# Mutating a minibinder against a viral DUF192 domain

The surface covered by the binder ran along the target's C-terminal strand and spread onto neighboring strands and loops, mixing aromatic and aliphatic side chains with a few charged ones. The target was a DUF192 domain-containing protein from a viral metagenome, possibly just one domain of it.

Target sequence: MSAVKDGDKYTLRVGKGSRTTFQVKLAVSDEVKIRGLSGRRHMPWNEGLLFLYDSMAVQSMWMVDMMFALDIVWLNDWFEIVHITYNTPPCTTKPNCVSYDSKYKVKYAIEMNAGAAEDHGFTIGKTLYVII

Starting minibinder, 78 residues: MRATLTLIDVLSGLNLSAEDVEKIAELIGRIILETGIDPLNVETDDQPLNLRYDRERGVVEIRSERTGATNIYEVRVQ

Predicted complex (target, then binder):
């Protein structure tokens, strides 16, 4: 369909040697990255949205028009977890929504249900692997 | 993008099945070339691999995390 593969789904292993896996859909285009999960009523507990940024930089997200709370797992360019933002509440007051930053330079981020990061063993220092 | 891999060098013998090579080629075409993700960590049934793509030379280095064994492939885009 599109040359850019927004929405393509991959399974990640959460940590070397771990038995824990997590599913992600890709957010590659600017449109999808800006929209994120806004307006969605729910998503599966074991599924998240993987954001791919153009370069390593401190990134920010806000929760405008979200309908449920999120955990955000921030990753460097080797898919290593460098920061996690837990339990970001939805925001409906667009111009006044709080931004949550990555604290460190990152290349990727995963948005997931609040609580899912802990439940699936996402911890700072772990590296993620695409399972084929 | 579709990519195919042709083995061009072996630094320390990495034994990949034809099926795994095809899956890796698909990841290179759909992820690395289209999105700019690089390097990429990949897990096969046998071992975790690190992929590093050299855009100037059009080659991918595939290294086993377990053993350090490394193959270098020419990447052709279809």
């Amino acid at each position: 369909m599109s040359a850019v593969k927004d929405g393509d789904k991959y399974t990640l292993r959460v940590g070397k040697g771990s038995r824990t896996t997590f599913q992600v859909k890709l957010a590659v285009s600017d449109e999808v990255k800006i929209r994120g999960l806004s307006g969605r009523r729910h998503m599966p507990w074991n599924e998240g949205l993987l954001f791919l940024y153009d370069s390593m930089a401190v990134q920010s997200m806000w929760m405008v028009d979200m309908m449920f709370a999120l955990d955000i797992v921030w990753l460097n360019d080797w898919f290593e977890i460098v920061h996690i933002t837990y339990n970001t509440p939805p925001c409906t007051t667009k111009p006044n929504c709080v931004s949550y930053d990555s604290k460190y330079k990152v290349k990727y981020a995963i948005e997931m249900n609040a609580g899912a990061a802990e439940d699936h063993g996402f911890t700072i220092g772990k590296t993620l692997y695409v399972i084929i | 993008m579709r990519a195919t891999l042709t083995l061009i060098d072996v630094l320390s013998g990495l034994n990949l099945s034809a099926e795994d090579v095809e899956k890796i080629a698909e990841l290179i075409g759909r992820i690395i070339l289209e999105t700019g993700i690089d390097p990429l960590n990949v897990e096969t049934d046998d071992q975790p691999l690190n992929l590093r793509y050299d855009r100037e030379r059009g080659v991918v280095e595939i290294r086993s995390e377990r053993t350090g064994a490394t193959n270098i492939y020419e990447v052709r885009v279809q």

Every structure and binding outcome here came from computation, not experiment. A script chose the mutations, and each trial was built on, and compared with, the best design so far. Mutations always refer to the binder.

## Trial 1: V42E+R52Y

V42, on the binder's second strand, rested against target I132, and R52, on its third, lay on target W78. Engineered into the starting design, these mutations loosened predicted binding. No reliable bound arrangement emerged, so the new contacts were unknown. A charge beside I132 may have been costly, though the tyrosine could also have contributed.

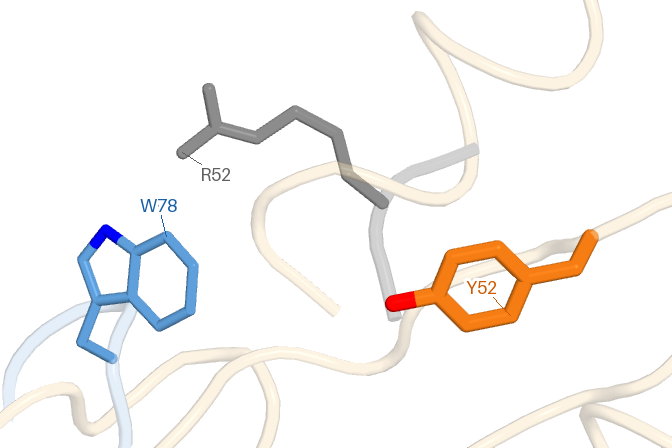
R52Y near target W78, with the variant laid onto the earlier pose, the old side chain gray, the new one orange and target residues blue. Dashes in these pictures mark polar contacts in a single prediction; the text follows the consensus of the predictions, so the two can differ.

## Trial 2: I31V+E43K

I31, in the binder's helix, touched target Y10. E43 formed a salt bridge with target R13 and paired its backbone with target V130 and I132. The variant was predicted to bind worse, and its placement was uncertain. Lysine would have faced a like charge in R13, while valine offered Y10 less surface.

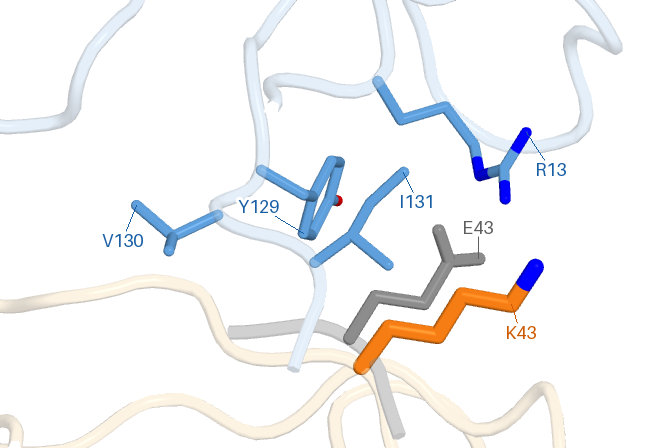
E43K beside target R13, Y129, V130 and I131, with the variant laid onto the earlier pose.

## Trial 3: I37E+N41M

The binder's loop residue I37 sat against target L52 and Y108. N41 hydrogen-bonded to the backbone of target W78, L128 and V130 and touched Y129. In this variant, the modelled hold on the target was weaker, again without a trustworthy pose. Plausibly, glutamate suited the hydrophobic patch poorly, and methionine could not replace asparagine's side-chain hydrogen bonds.

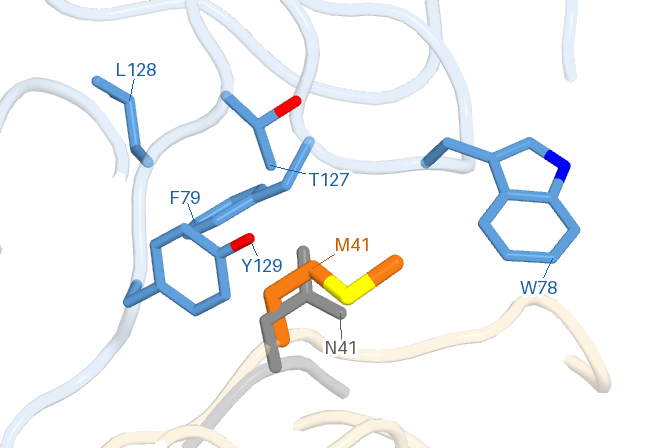
N41M among target W78, F79, T127, L128 and Y129.

## Trial 4: I37V+E65A

Besides I37's contacts with target L52 and Y108, this trial involved the binder's E65, which made a salt bridge to target K16 and a hydrogen bond to Y129. For predicted binding, the pair was about neutral, and the starting design stayed. V37 kept both partners, while A65 touched Y129 and made a backbone hydrogen bond with K16. The salt bridge therefore looked dispensable.

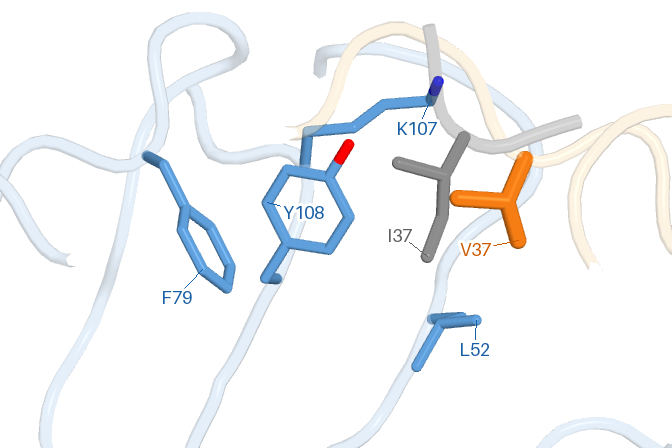
I37V near target L52, F79, K107 and Y108.

## Trial 5: E26D+G36R+P39I

The binder's E26 had no lasting target contact, G36 made a backbone hydrogen bond with target K107, and P39 touched target W78. Together, these mutations greatly tightened predicted binding, and all were carried forward.

D26 remained out of contact, R36 kept the K107 bond, and I39 stayed on W78. Binder E34 and L40 now reached target K5 and F79, respectively, while binder N50 and R52 left W78. Isoleucine may have covered the tryptophan better and let the strand settle differently, but no mutation could be credited alone.

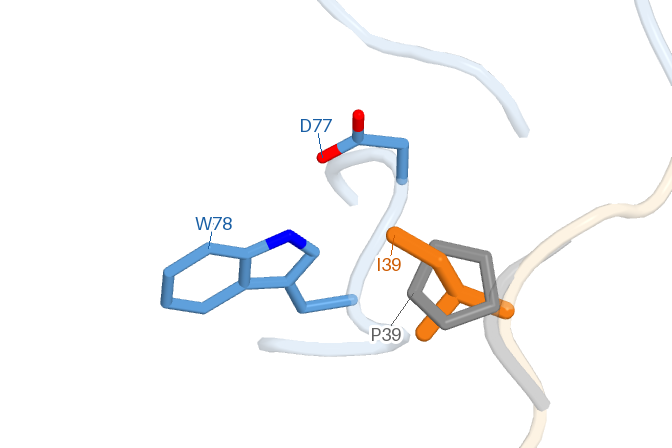
P39I beside target D77 and W78.

## Trial 6: D20E+L27N

In the binder's helix, D20 only grazed target I132, whereas L27 lay against target Y10 and V130. The variant was predicted to bind far worse. E20 made no consistent contact, and N27 touched I132 in place of leucine's partners. The likelier cause was a polar amide giving up the hydrophobic packing between helix and target.

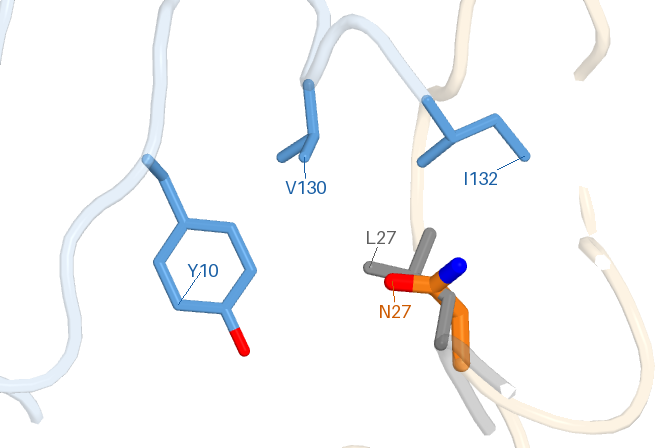
L27N near target Y10, V130 and I132.

## Trial 7: T35M+R36D+E43L

The binder's T35 touched target L52, R36 had its backbone bond with target K107, and E43 paired with target R13 while touching I131. The computed hold on the target was weaker. M35 added target V28, and D36 and L43 kept their backbone bonds, but the R13 salt bridge disappeared, as did binder L40's packing on target F79 and V130. Those losses probably outweighed the methionine's extra reach.

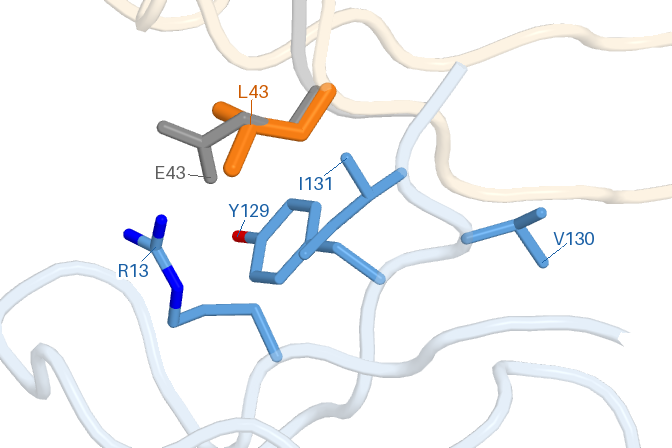
E43L beside target R13, Y129, V130 and I131.

## Trial 8: D26E+E43L

The binder's D26 had no regular partner on the target, while E43 held the salt bridge to target R13. For predicted binding, this pair was detrimental. E26 was also out of contact, and L43 still touched R13 and kept the strand pairing. This pointed more directly to the lost charge pair, although an indirect effect of position 26 remained possible.

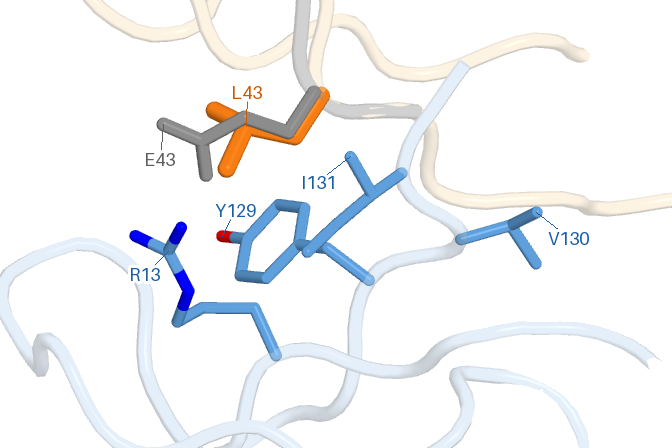
E43L with target R13, Y129, V130 and I131.

## Trial 9: I31V+I37L+E65N

The binder's I31 contacted target Y10, I37 contacted target L52 and Y108, and E65 bonded to target K16 and Y129. Introduced into the best design so far, the mutations loosened modelled binding. V31 moved to target V4, L37 traded L52 for K107, and N65 kept hydrogen bonds without the salt bridge. Binder L27 also lost Y10 and V130. Since that salt bridge had seemed expendable, disturbed hydrophobic packing was the likelier explanation.

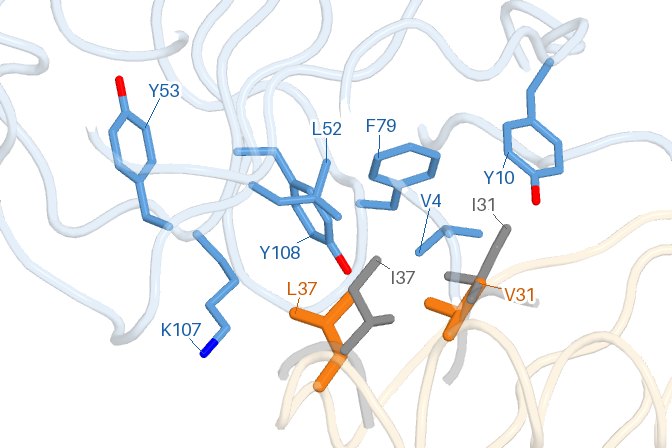
I37L and I31V near target V4, Y10, L52, K107 and Y108.

## Trial 10: L11Q+N41P

L11, on the binder's first strand, had no persistent target contact. N41 bonded to the backbone of target W78, L128 and V130 and touched Y129. The variant was predicted to bind better and became the best design so far.

Q11 stayed off the interface. P41 gave up the W78 and L128 bonds but nestled against target F79, T127 and Y129. It kept the V130 bond, which proline can accept through its carbonyl. The compact ring probably fitted this spot and stiffened the strand, though L11Q was never tested separately.

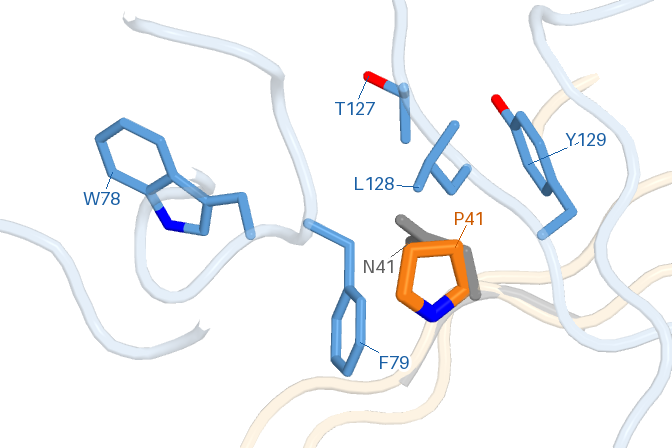
N41P among target W78, F79, T127, L128 and Y129.

## Trial 11: R30H+I31L

The binder's R30 formed a salt bridge with target D8, and I31 leaned on target Y10. In this variant, the predicted hold was stronger, so both mutations were kept. H30 exchanged the salt bridge for a backbone hydrogen bond with target K5, L31 stayed on Y10, and binder P41 gained target W78. Leucine generally favors helices more than isoleucine does and may have seated this one better, but the two effects were not separated.

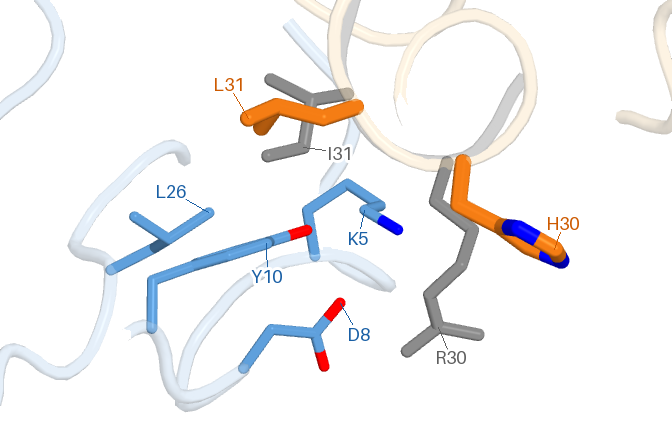
R30H and I31L near target K5, D8, Y10 and L26.

## Trial 12: T35H+E43D

The binder's T35 rested on target L52, and E43 was salt-bridged to target R13. For computed binding, the combination was detrimental. H35 added target V28, and D43 retained all of glutamate's partners, including the salt bridge, so the local contacts did not explain the result. Binder H30 and E34 lost target K5, perhaps because the bulkier histidine nudged the helix end.

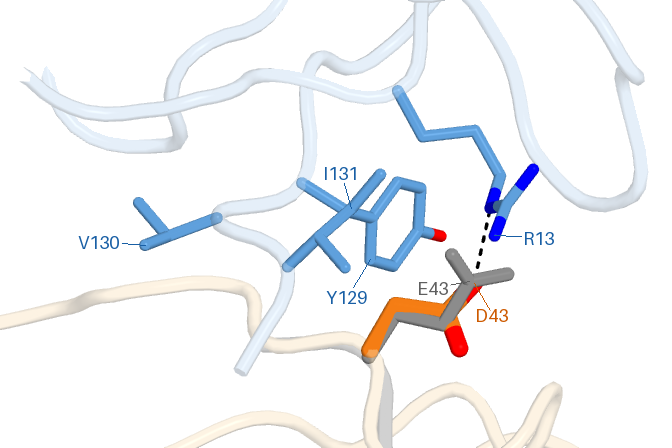
E43D beside target R13, Y129, V130 and I131.

## Trial 13: L31D+E34P

Near the end of the binder's helix, L31 touched target Y10 and E34 touched target K5. These mutations sharply loosened predicted binding. The binder shifted, leaving D31 only brushing target V4 and L52, with P34 against K107. Aspartate was a poor substitute for leucine against an aromatic ring, and proline likely distorted the helix.

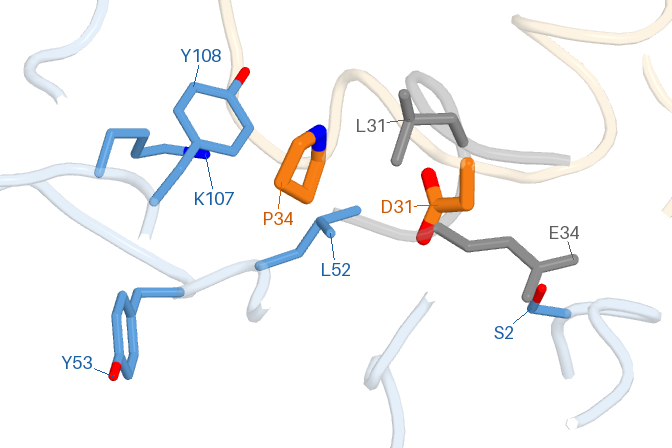
E34P and L31D near target S2, L52, Y53, K107 and Y108, with the old binder laid onto the new pose.

## Trial 14: I39V+P41V+V42T

Along the binder's second strand, I39 covered target W78, P41 fitted among target W78, F79, T127 and Y129, and V42 met target I132. The variant was predicted to bind much worse, with no dependable pose. Each change looked modest, but together they shortened a side chain, removed the ring and added a hydroxyl at a hydrophobic contact. Any of these could have mattered.

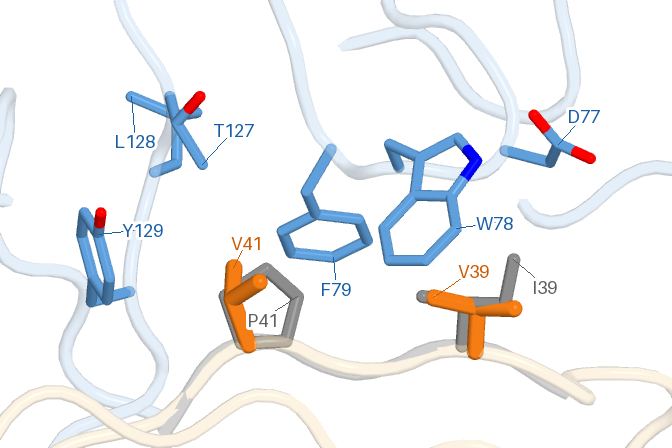
P41V and I39V near target D77, W78, F79, T127, L128 and Y129.

## Trial 15: P41S+E43D

The binder's P41 occupied the site around target F79, and E43 paired with target R13. The modelled hold on the target was far weaker. S41 retained Y129 and the V130 backbone bond but lost W78, F79 and T127, while D43 kept the salt bridge. Lost ring packing seemed the main cause, although E43D had now appeared in two poorer variants.

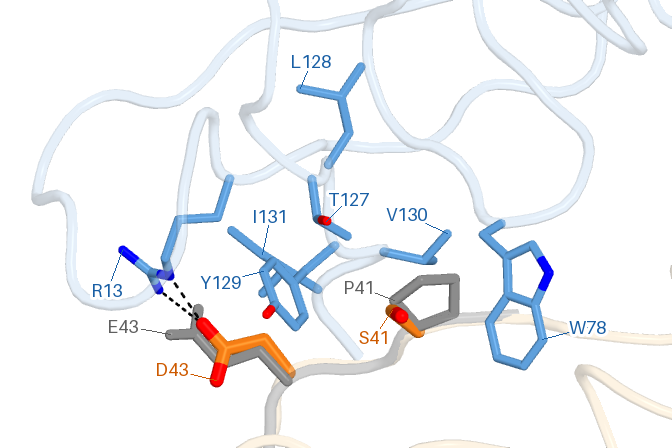
E43D and P41S near target R13, W78, Y129, V130 and I131.

## Trial 16: P41I+E43R

Again the binder's P41, lodged against the target's aromatics, changed along with E43, the partner of target R13. For predicted binding, the pair was severely detrimental, and the binder could not be placed with confidence. Arginine presumably repelled R13. Isoleucine, like methionine and valine earlier, gave no sign that hydrophobicity alone sufficed at position 41, though each came with other mutations.

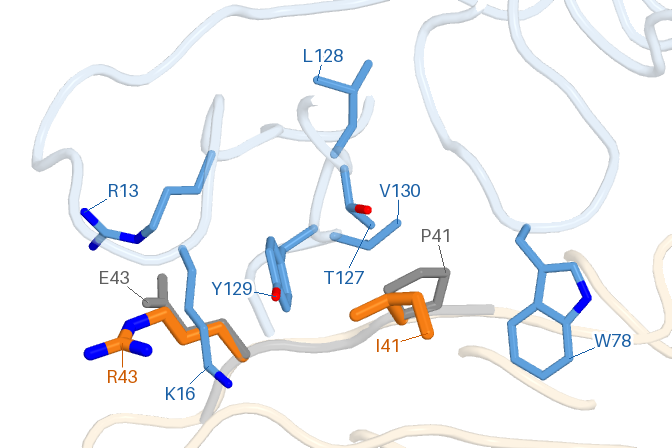
P41I and E43R near target R13, K16, W78, Y129 and V130.

## Trial 17: L31I+R36K

The binder's L31 lay on target Y10, and R36 now touched target M1 and D54 besides its backbone bond with K107. Placed in the best design so far, these conservative mutations loosened predicted binding. I31 kept Y10, but K36 lost M1, and binder P41 lost target W78. That W78 contact had arrived with L31, hinting that side-chain shape in the helix affected how the strand sat. The loss of arginine's broader tip may also have counted.

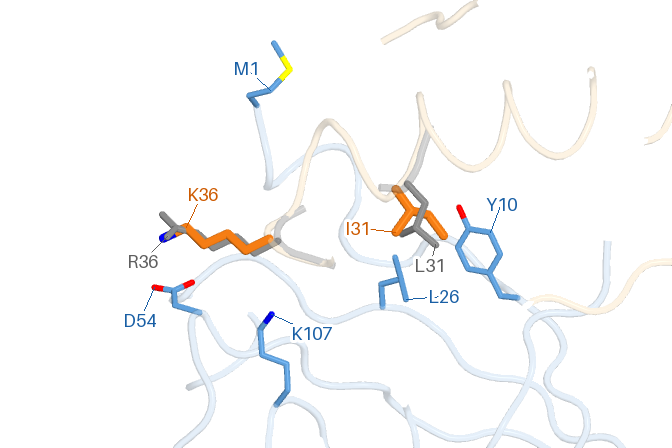
R36K and L31I near target M1, Y10, L26, D54 and K107.

## Trial 18: K23E+I24F+L27A

The binder's K23 rested on target I132, I24 skimmed it, and L27 contacted target Y10 and V130. The variant was expected to bind far worse. F24 and A27 touched I132, E23 hardly did, and leucine's contacts were gone. As with L27N, contact with I132 apparently could not compensate. E23 may also have been repelled by the target's C-terminal carboxylate.

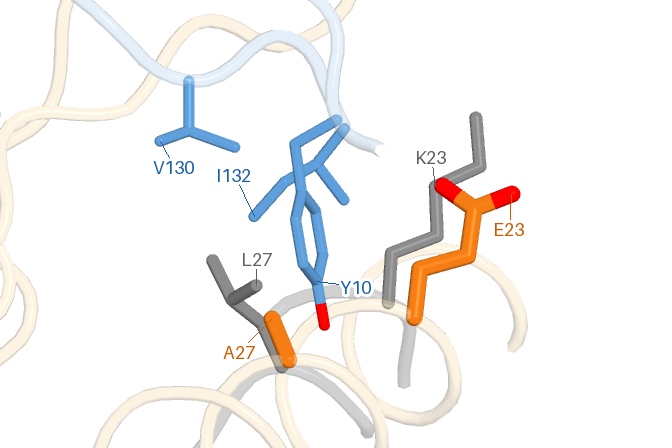
L27A and K23E near target Y10, V130 and I132.

## The best design and what this target wanted

The overall best came from trial 11 and carried L11Q+E26D+R30H+I31L+G36R+P39I+N41P. It was predicted to bind far better than the starting design, with a confidently modelled interface.

Final sequence: MRATLTLIDVQSGLNLSAEDVEKIADLIGHLILETRIDILPVETDDQPLNLRYDRERGVVEIRSERTGATNIYEVRVQ

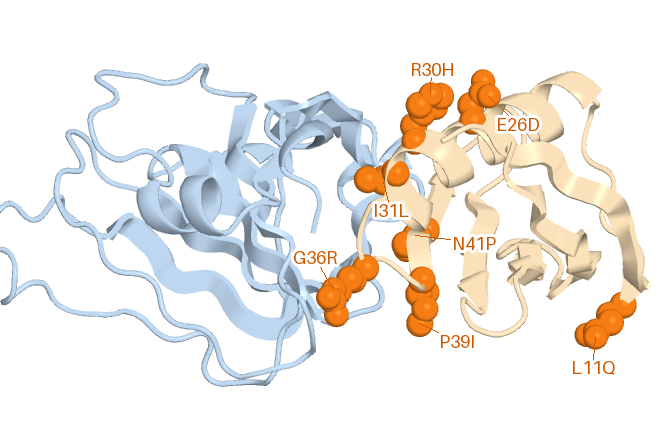
The whole final complex, with the target pale blue, the binder pale orange and side chains that differ from the start as orange spheres.

Because mutations always came in groups, preferences at single positions remained inferences. The predictions favored a binder strand paired with the backbone of target V130 and I132. Along it, they preferred isoleucine at 39 against target W78, proline at 41 against target F79, T127 and Y129, valine at 42 against target I132, and glutamate at 43 facing target R13.

In the binder's helix, they favored leucines at 27 and 31 over target Y10, with histidine at 30 near target K5. In the following loop, they favored threonine at 35, arginine at 36 and a branched hydrophobe, isoleucine or possibly valine, at 37 against target Y108. The salt bridges to target D8 and K16 appeared optional.

The changes to avoid, according to the predictions, were replacing binder E43, especially with a positive residue, swapping out P41, shrinking L27 or L31, putting proline at 34, and introducing polar or charged side chains at the hydrophobic positions 27, 31, 37 and 42.